# Substitutions at the interface of a minibinder and a RidA family protein

The binder covered a surface of its target, a RidA family protein, made mostly of helices and loops. The site combined nonpolar side chains with exposed backbone and a few charged residues, and it extended to the target's C-terminal tail. The binder was a 66-residue minibinder with two helices joined by a loop.

Target sequence: MGQKASMTTHTRWLSFDTSQQLRRSGLLTRRETISVPGLKHGDLPIPVATKIDNFVFSSGIHPLDIDSGTIPEDPEHQVKLVFEHADTIVKTAGGTAEDIALMTFSITDDTIRPLVNDEWVRMFPDPTSWPARNSYIAELGFGMRIHIMMQAILPAT

Starting binder sequence: MELTPEEEAILARLGFQVKFMGEFAKEAVKKGGKYAKEAIEAYKKLLKKAELILKILEQASEERQQ

Co-folded model of the target and the binder:
Amino acid sequence: MGQKASMTTHTRWLSFDTSQQLRRSGLLTRRETISVPGLKHGDLPIPVATKIDNFVFSSGIHPLDIDSGTIPEDPEHQVKLVFEHADTIVKTAGGTAEDIALMTFSITDDTIRPLVNDEWVRMFPDPTSWPARNSYIAELGFGMRIHIMMQAILPAT
Amino acid sequence: MELTPEEEAILARLGFQVKFMGEFAKEAVKKGGKYAKEAIEAYKKLLKKAELILKILEQASEERQQ
Repeated sequence: MGQKASMTTHTRWLSFDTSQQLRRSGLLTRRETISVPGLKHGDLPIPVATKIDNFVFSSGIHPLDIDSGTIPEDPEHQVKLVFEHADTIVKTAGGTAEDIALMTFSITDDTIRPLVNDEWVRMFPDPTSWPARNSYIAELGFGMRIHIMMQAILPAT
Repeated sequence: MELTPEEEAILARLGFQVKFMGEFAKEAVKKGGKYAKEAIEAYKKLLKKAELILKILEQASEERQQ
């Protein structure tokens, strides 16, 4: 019979705060390392990506063939691999390619650009919905003709 | 069981991650690659986390029923 008198003082506690409970349980943190089997940077303290709230920031995505553990010589294969890895990373974080906001390409020379364009339109076929895109010419080492970075914004939870 | 929109989004993302990591692990095992054990371990860790999250969602629904 005291429900009316208690409504104003108990409104806050009448709802279970799931996010707070997840945080207290260690199941939800603001910043979280994203790991992808086969893509880690060896024993270096470099994550594949980090997620902070609903934002994802990758480290350098290398054209590593995770089955062989090597970087293939063929630049077309390298380009396909970095796009595949970007997709894997965003999906591991809980999103999709539709959530990718920006991709930054480091390439060894202009011969790589048509290869990137081909994979770009395959992953992002709707030109009214393209992510932002930047490219730089750089020396990359280790036989790489390309590596990339990617940022995504996931739907908020 | 009734969930809030926020809780439904948590469940949907969790479901997607579980499905994706399961397929990733299946492909790793099928290929017999060097990362198959690592993929299985990642899948196990995700399933453990998922079980705990589901328990909290169940608790939230049960507490609203009382």

All structures and binding effects described here were predicted by computation, not measured. Each mutant was made from, and compared with, the best design up to that point, called the current lead.

## Contacts along the two binder helices

The first mutant carried F24->Y in helix 1, where the phenylalanine had rested against target V36, P37 and T88. Owing to this substitution, the complex was predicted to strengthen, and the mutant became the current lead. Y24 kept the contacts with P37 and T88 and formed a hydrogen bond to the P37 backbone. The gain probably came from adding a hydroxyl anchor while retaining the ring.

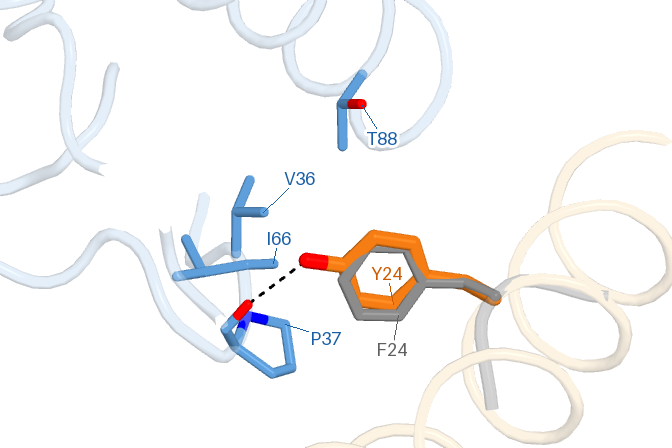
F24->Y beside target V36, P37, I66 and T88, with the old side chain in gray, the new one in orange and target residues in blue. Here and below, any dashes link polar atoms that lie close in one sampled model; the discussion ignores those that don't recur across predictions.

Q59->E altered a helix 2 glutamine that lay against target F16. The predicted effect on binding was negligible, and the current lead was kept. The glutamate made no lasting contact with the target, suggesting that the original contact had contributed little.

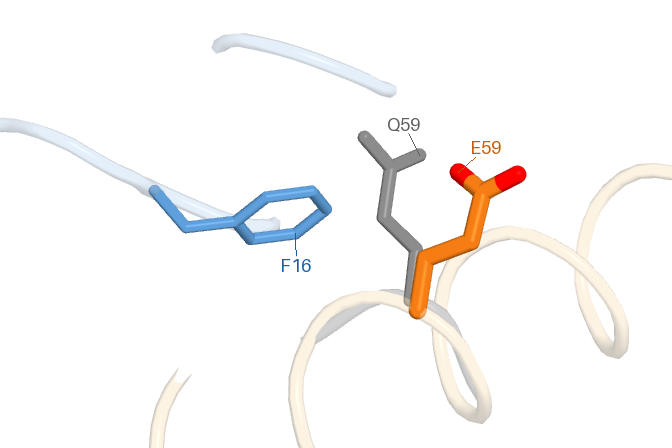
Q59->E beside target F16.

E6->L, F16->A and F20->N were made together in helix 1. Binder E6 had hydrogen-bonded to target S19 and touched T157, binder F16 had covered target K91, G94 and T96, and binder F20 had covered target T88, K91 and T92. Predicted binding fell far below that of the current lead, and the set was discarded. The mutant could not be placed reliably on the target. Removing two neighboring aromatic rings was a plausible cause, although the three effects were not separated.

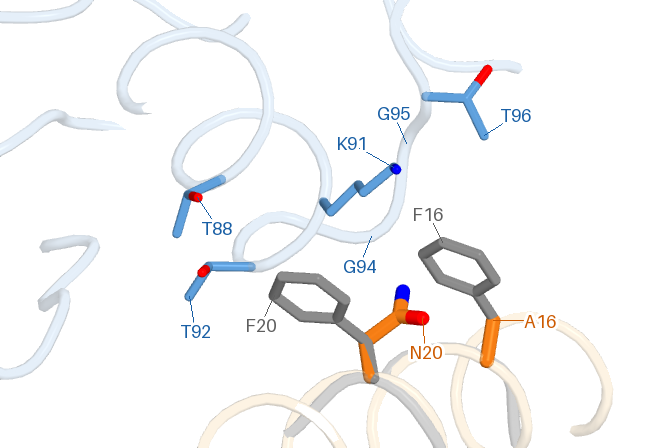
F20->N and F16->A, overlaid on the earlier pose, with target T88, K91, T92 and G94 to T96.

The next mutant combined E7->N and K49->Y. In helix 1, E7 had hydrogen-bonded to target T18, while in helix 2, K49 had lain against target L27 and formed a salt bridge with E32. With this pair, the modelled complex weakened sharply, and neither change was kept. No dependable binding position emerged. The shorter asparagine may have failed to reach T18, and tyrosine could not replace the lysine's charge, but either or both could have been responsible.

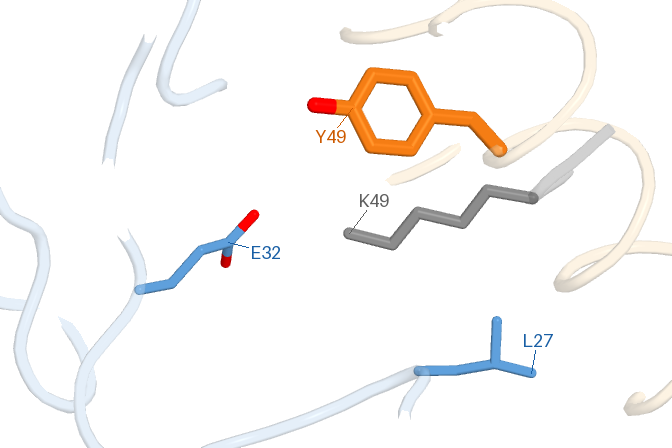
K49->Y, overlaid on the earlier pose, with target L27 and E32.

I53->L shifted the branch point of a helix 2 side chain that touched target L22 and L27. The prediction was a probable draw, so isoleucine stayed. Leucine retained only the L22 contact, which suggested that this nonpolar patch tolerated a small change in shape.

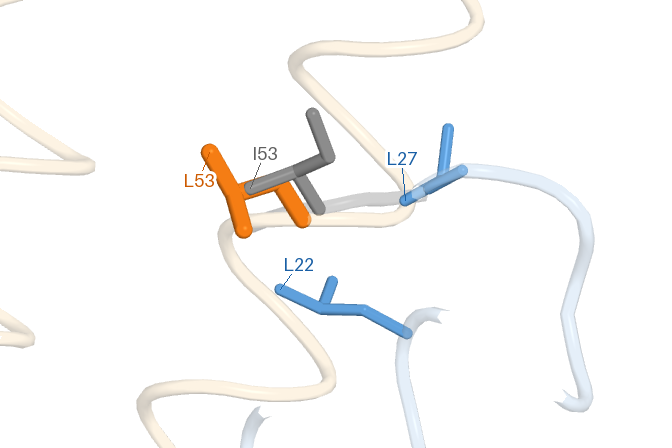
I53->L beside target L22 and L27.

## The target helix bearing T88, K91 and T92

F20->R replaced the binder ring that lay across target T88, K91 and T92. Computed binding was far down relative to the current lead, and the substitution was rejected. The binder's placement became uncertain. A flexible, positive side chain was probably a poor replacement for a flat nonpolar one, particularly beside a target lysine.

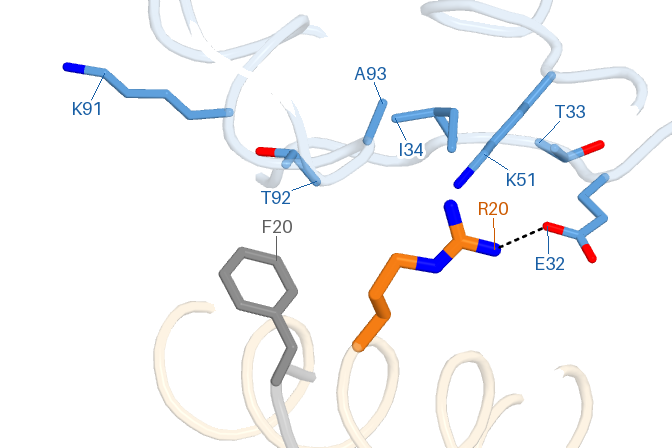
F20->R with target E32, K51 and K91 to A93 among the residues drawn.

F20->Y added only a hydroxyl to the same ring over T88, K91 and T92. Owing to this change, the predicted complex weakened greatly, and phenylalanine was retained. Tyrosine still touched K91 and T92, but it lost T88 and gained no hydrogen bond to the target. Unlike the hydroxyl at binder position 24, this one may have had neither room nor a partner.

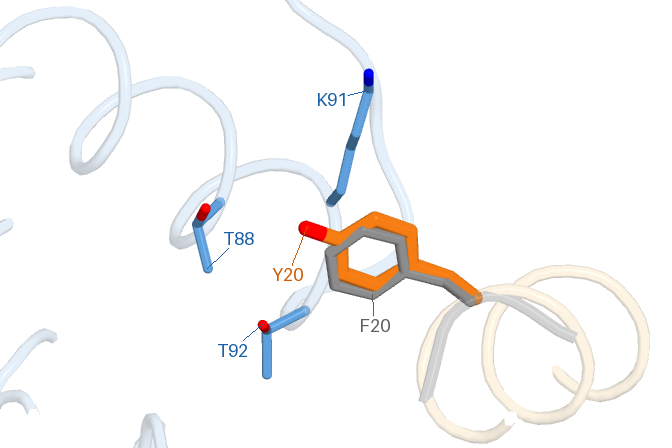
F20->Y beside target T88, K91 and T92.

## The target's C-terminal tail and its P37 and D67 loops

E6->S was paired with E51->K. Binder E6 had contacted target S19 and T157, whereas binder E51, in helix 2, had no stable partner on the target. The pair gave a probable improvement in predicted binding and was carried into the current lead. S6 hydrogen-bonded to the T157 backbone, and the new lysine made no stable target contact. Elsewhere, binder A9 and M21 came against target T157 and T92, respectively. Helix 1 may have seated more closely, although the change in overall charge could also have contributed.

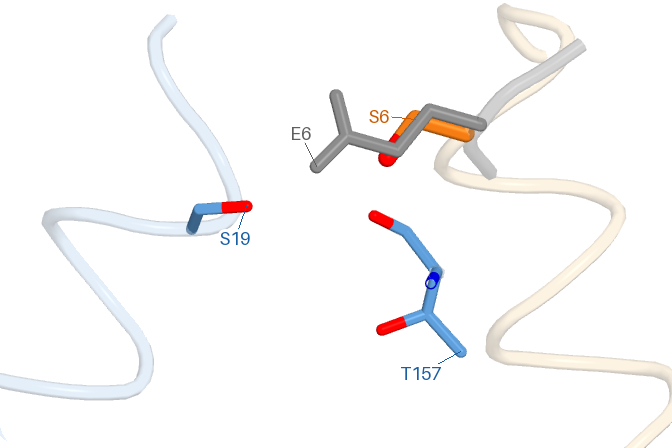
E6->S beside target S19 and T157.

R13->Q and Y24->Q placed two glutamines in helix 1. R13 had touched target G94, L154 and T157 and hydrogen-bonded to the P155 backbone, while lying near the like charge of target K51. Y24 had engaged target P37 and T88. Expected binding dropped far below that of the current lead, which was kept. Q13 formed a hydrogen bond to target K51 but lost the tail contacts, and Q24 only grazed T88. Binder K31 and A39 also lost their packing against target D67 and P37, respectively. Relief of the charge repulsion apparently did not offset these combined losses.

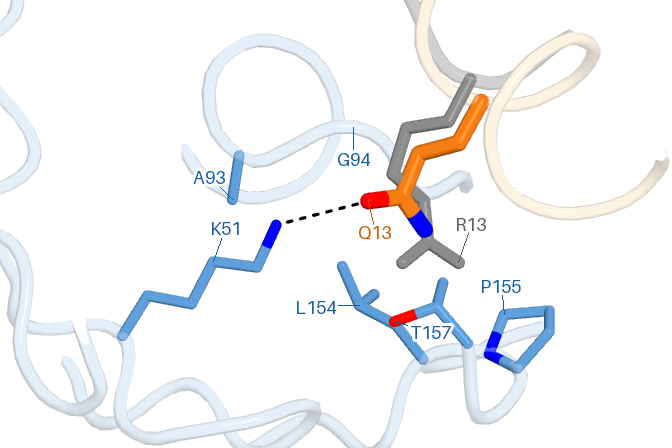
R13->Q with target K51, A93, G94, L154, P155 and T157.

I10->E and K31->A changed both ends of helix 1. I10 had rested on target T157, and K31 had packed against target D67 and formed a salt bridge with it. The modelled complex weakened as a result, and the pair was dropped. Both new residues scarcely reached those partners. Binder Q17 gained contact with target A93, but binder R13, F16 and I53 lost target T157, T96 and L22, respectively. The cost could have come from the missing salt bridge, the charge at a formerly nonpolar contact, or both.

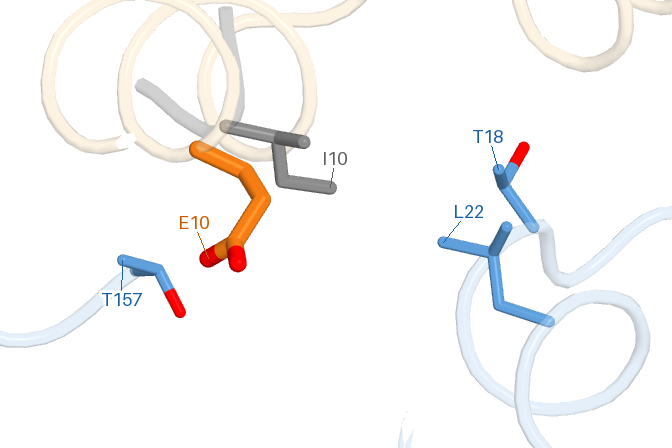
I10->E with target T18, L22 and T157.

## The surfaces around target P37 and L27

A42->V enlarged a helix 2 alanine that only just reached target P37. No appreciable change in binding was predicted, and the current lead stood. Valine packed against P37, but binder R13 lost its contact with target T157, so a local gain may have been cancelled elsewhere.

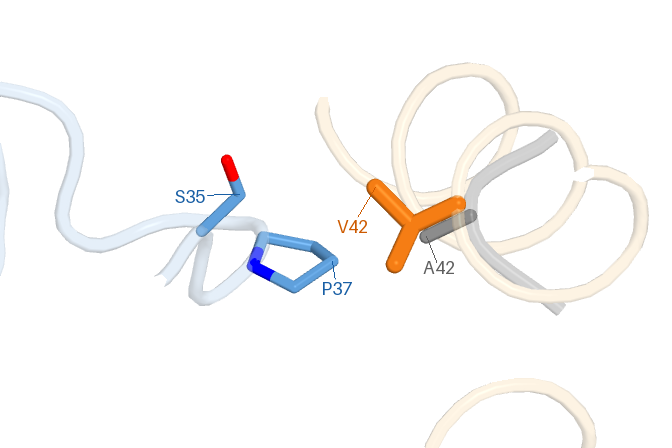
A42->V beside target S35 and P37.

A42->V then recurred with L52->E and E58->K, all in helix 2. A42 had grazed target P37, L52 had lain on target L27, and E58 had made no persistent target contact. Predicted binding rose, and all three substitutions entered the current lead. V42 packed against P37, E52 still touched L27, and K58 had no regular partner on the target. Binder Q17 gained target A93, binder F16 lost target T96, and binder Q59 and A60 left target F16. Because A42->V alone had been neutral, the gain presumably required at least one of the charge changes, but the contacts did not explain it.

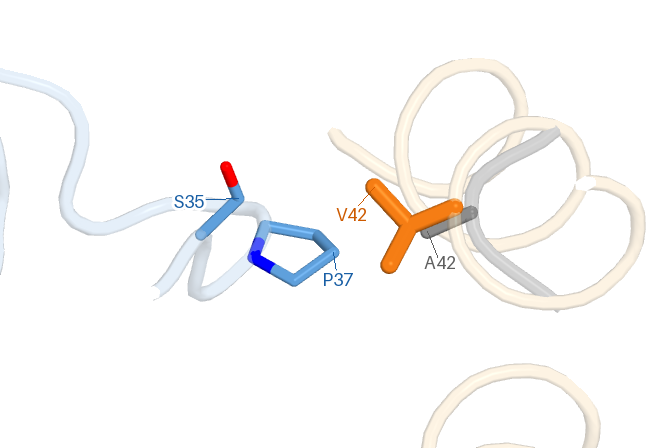
A42->V in the triple mutant, with target S35 and P37.

Y35->K changed the binder loop, where the tyrosine had lain against target P37, G38 and I66. The substitution greatly weakened the computed complex and was not retained. Lysine found no stable target contact, and binder M21 lost its contact with P37. The broad ring had probably bridged two target loops in a way that a slender, charged chain could not.

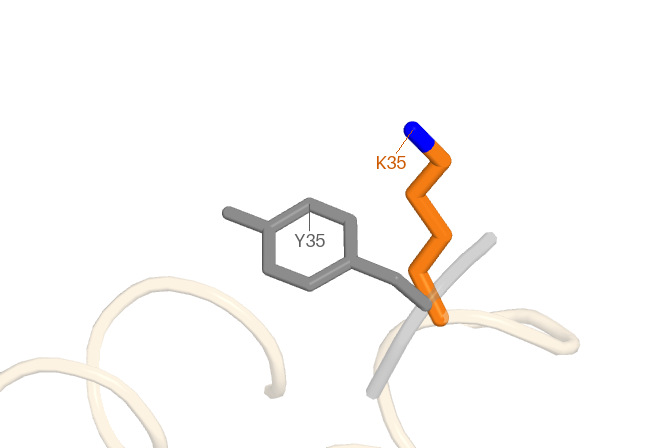
Y35->K, with the earlier binder overlaid on the new pose and no target residue near enough to be drawn.

E52->Q and L57->F were combined in helix 2, where E52 had touched target L27 and L57 had lightly brushed target T18 and L22. The predicted result was a probable tie, leaving the current lead in place. Q52 kept the L27 contact and F57 packed against T18 and L22, while binder E38 lost its hydrogen bond to the target G38 backbone. A negative charge at position 52 seemed dispensable, unless the added ring had masked its loss.

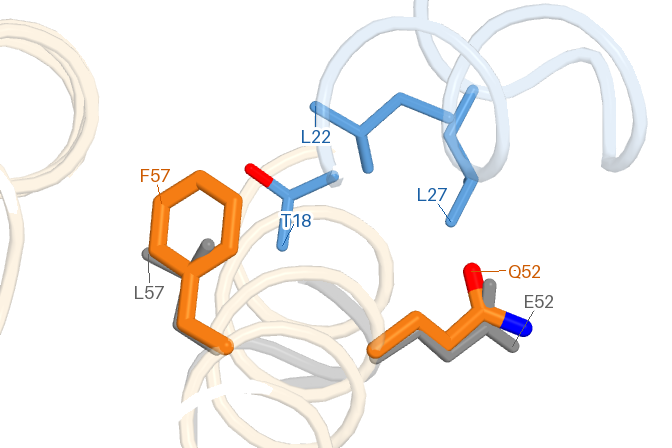
L57->F and E52->Q with target T18, L22 and L27.

## The surface between target G94 and the tail

A9->Y, F16->T and K34->T were introduced together. Binder A9 had touched target T157, binder F16 had covered target K91 and G94, and K34 in the binder loop had skimmed target D67 and S68. Modelled binding was far lower than for the current lead, and the mutant was set aside. Y9 lay along target P155, A156 and T157 and hydrogen-bonded to the P155 backbone. T16 kept only G94, and T34 had no stable target contact. Loss of the ring at position 16 may have outweighed the new tail contacts, although no mutant tested that loss alone.

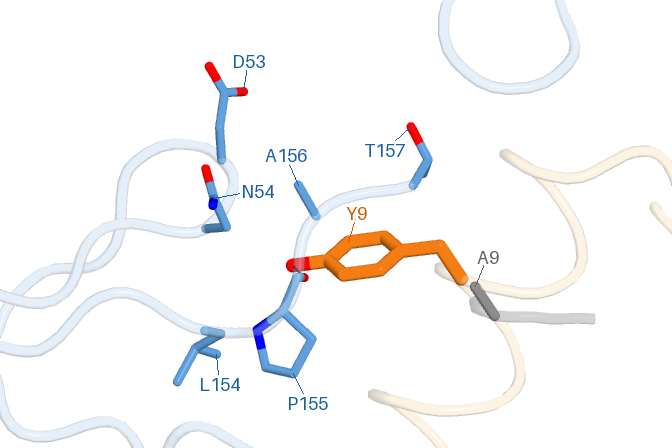
A9->Y with target D53, N54 and L154 to T157.

R13->L, F20->Y and I53->K involved both binder helices. R13 had engaged target G94 and the tail, F20 had covered target T88, K91 and T92, and I53 had sat among target L22, L27 and L28. Owing to these substitutions, the complex was predicted to weaken severely, and none was kept. No reliable arrangement of the two chains was found. F20->Y had been very costly alone, and removing the arginine's hydrogen bond or placing a charge among leucines may have added to the penalty.

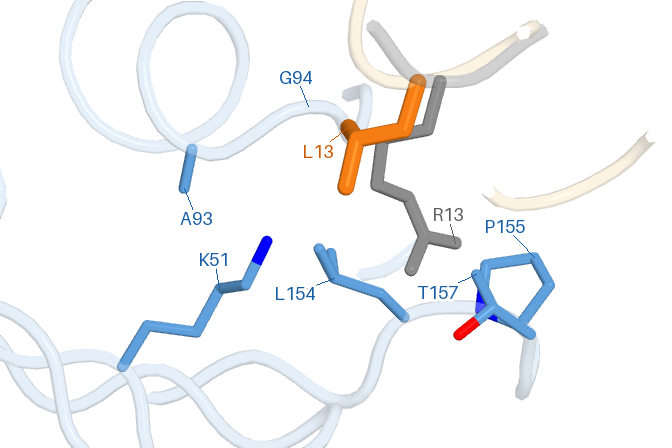
R13->L, overlaid on the earlier pose, with target K51, A93, G94, L154, P155 and T157.

## The whole interface

The best design carried E6->S, F24->Y, A42->V, E51->K, L52->E and E58->K. It was predicted to bind far better than the starting design, and its interface was modelled with confidence.

Final binder sequence: MELTPSEEAILARLGFQVKFMGEYAKEAVKKGGKYAKEAIEVYKKLLKKAKEILKILKQASEERQQ

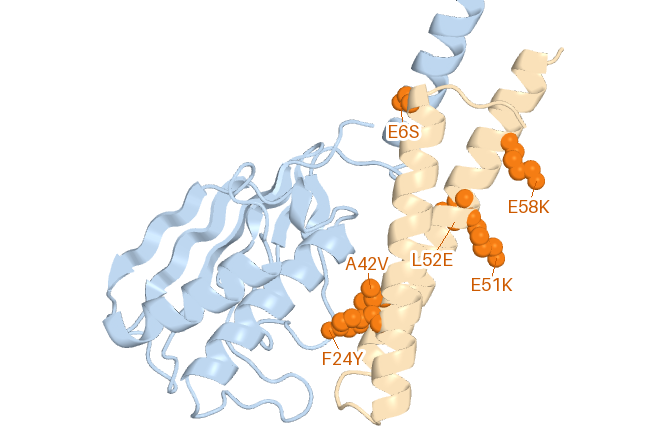
The final complex, with the target in pale blue, the binder in pale orange and side chains that differ from the start as orange spheres.

The predictions favored aromatic binder residues matched to their surroundings. The clearest preferences were phenylalanine at 20 against the target helix, tyrosine at 24 to reach the target P37 backbone, and tyrosine at 35 across target P37, G38 and I66. Combined mutants gave less direct support for a ring at binder position 16, arginine at 13 and a nonpolar residue at 10 along the target tail, glutamate at 7 beside target T18, and lysines at 31 and 49 opposite target D67 and E32. Binder position 53 accepted either isoleucine or leucine, and positions 42, 52, 57 and 59 tolerated the changes tried.

The predictions disfavored arginine or even tyrosine at binder position 20, lysine at 35, and combinations that removed salt bridges or gave up established aromatic packing, even when new contacts formed elsewhere.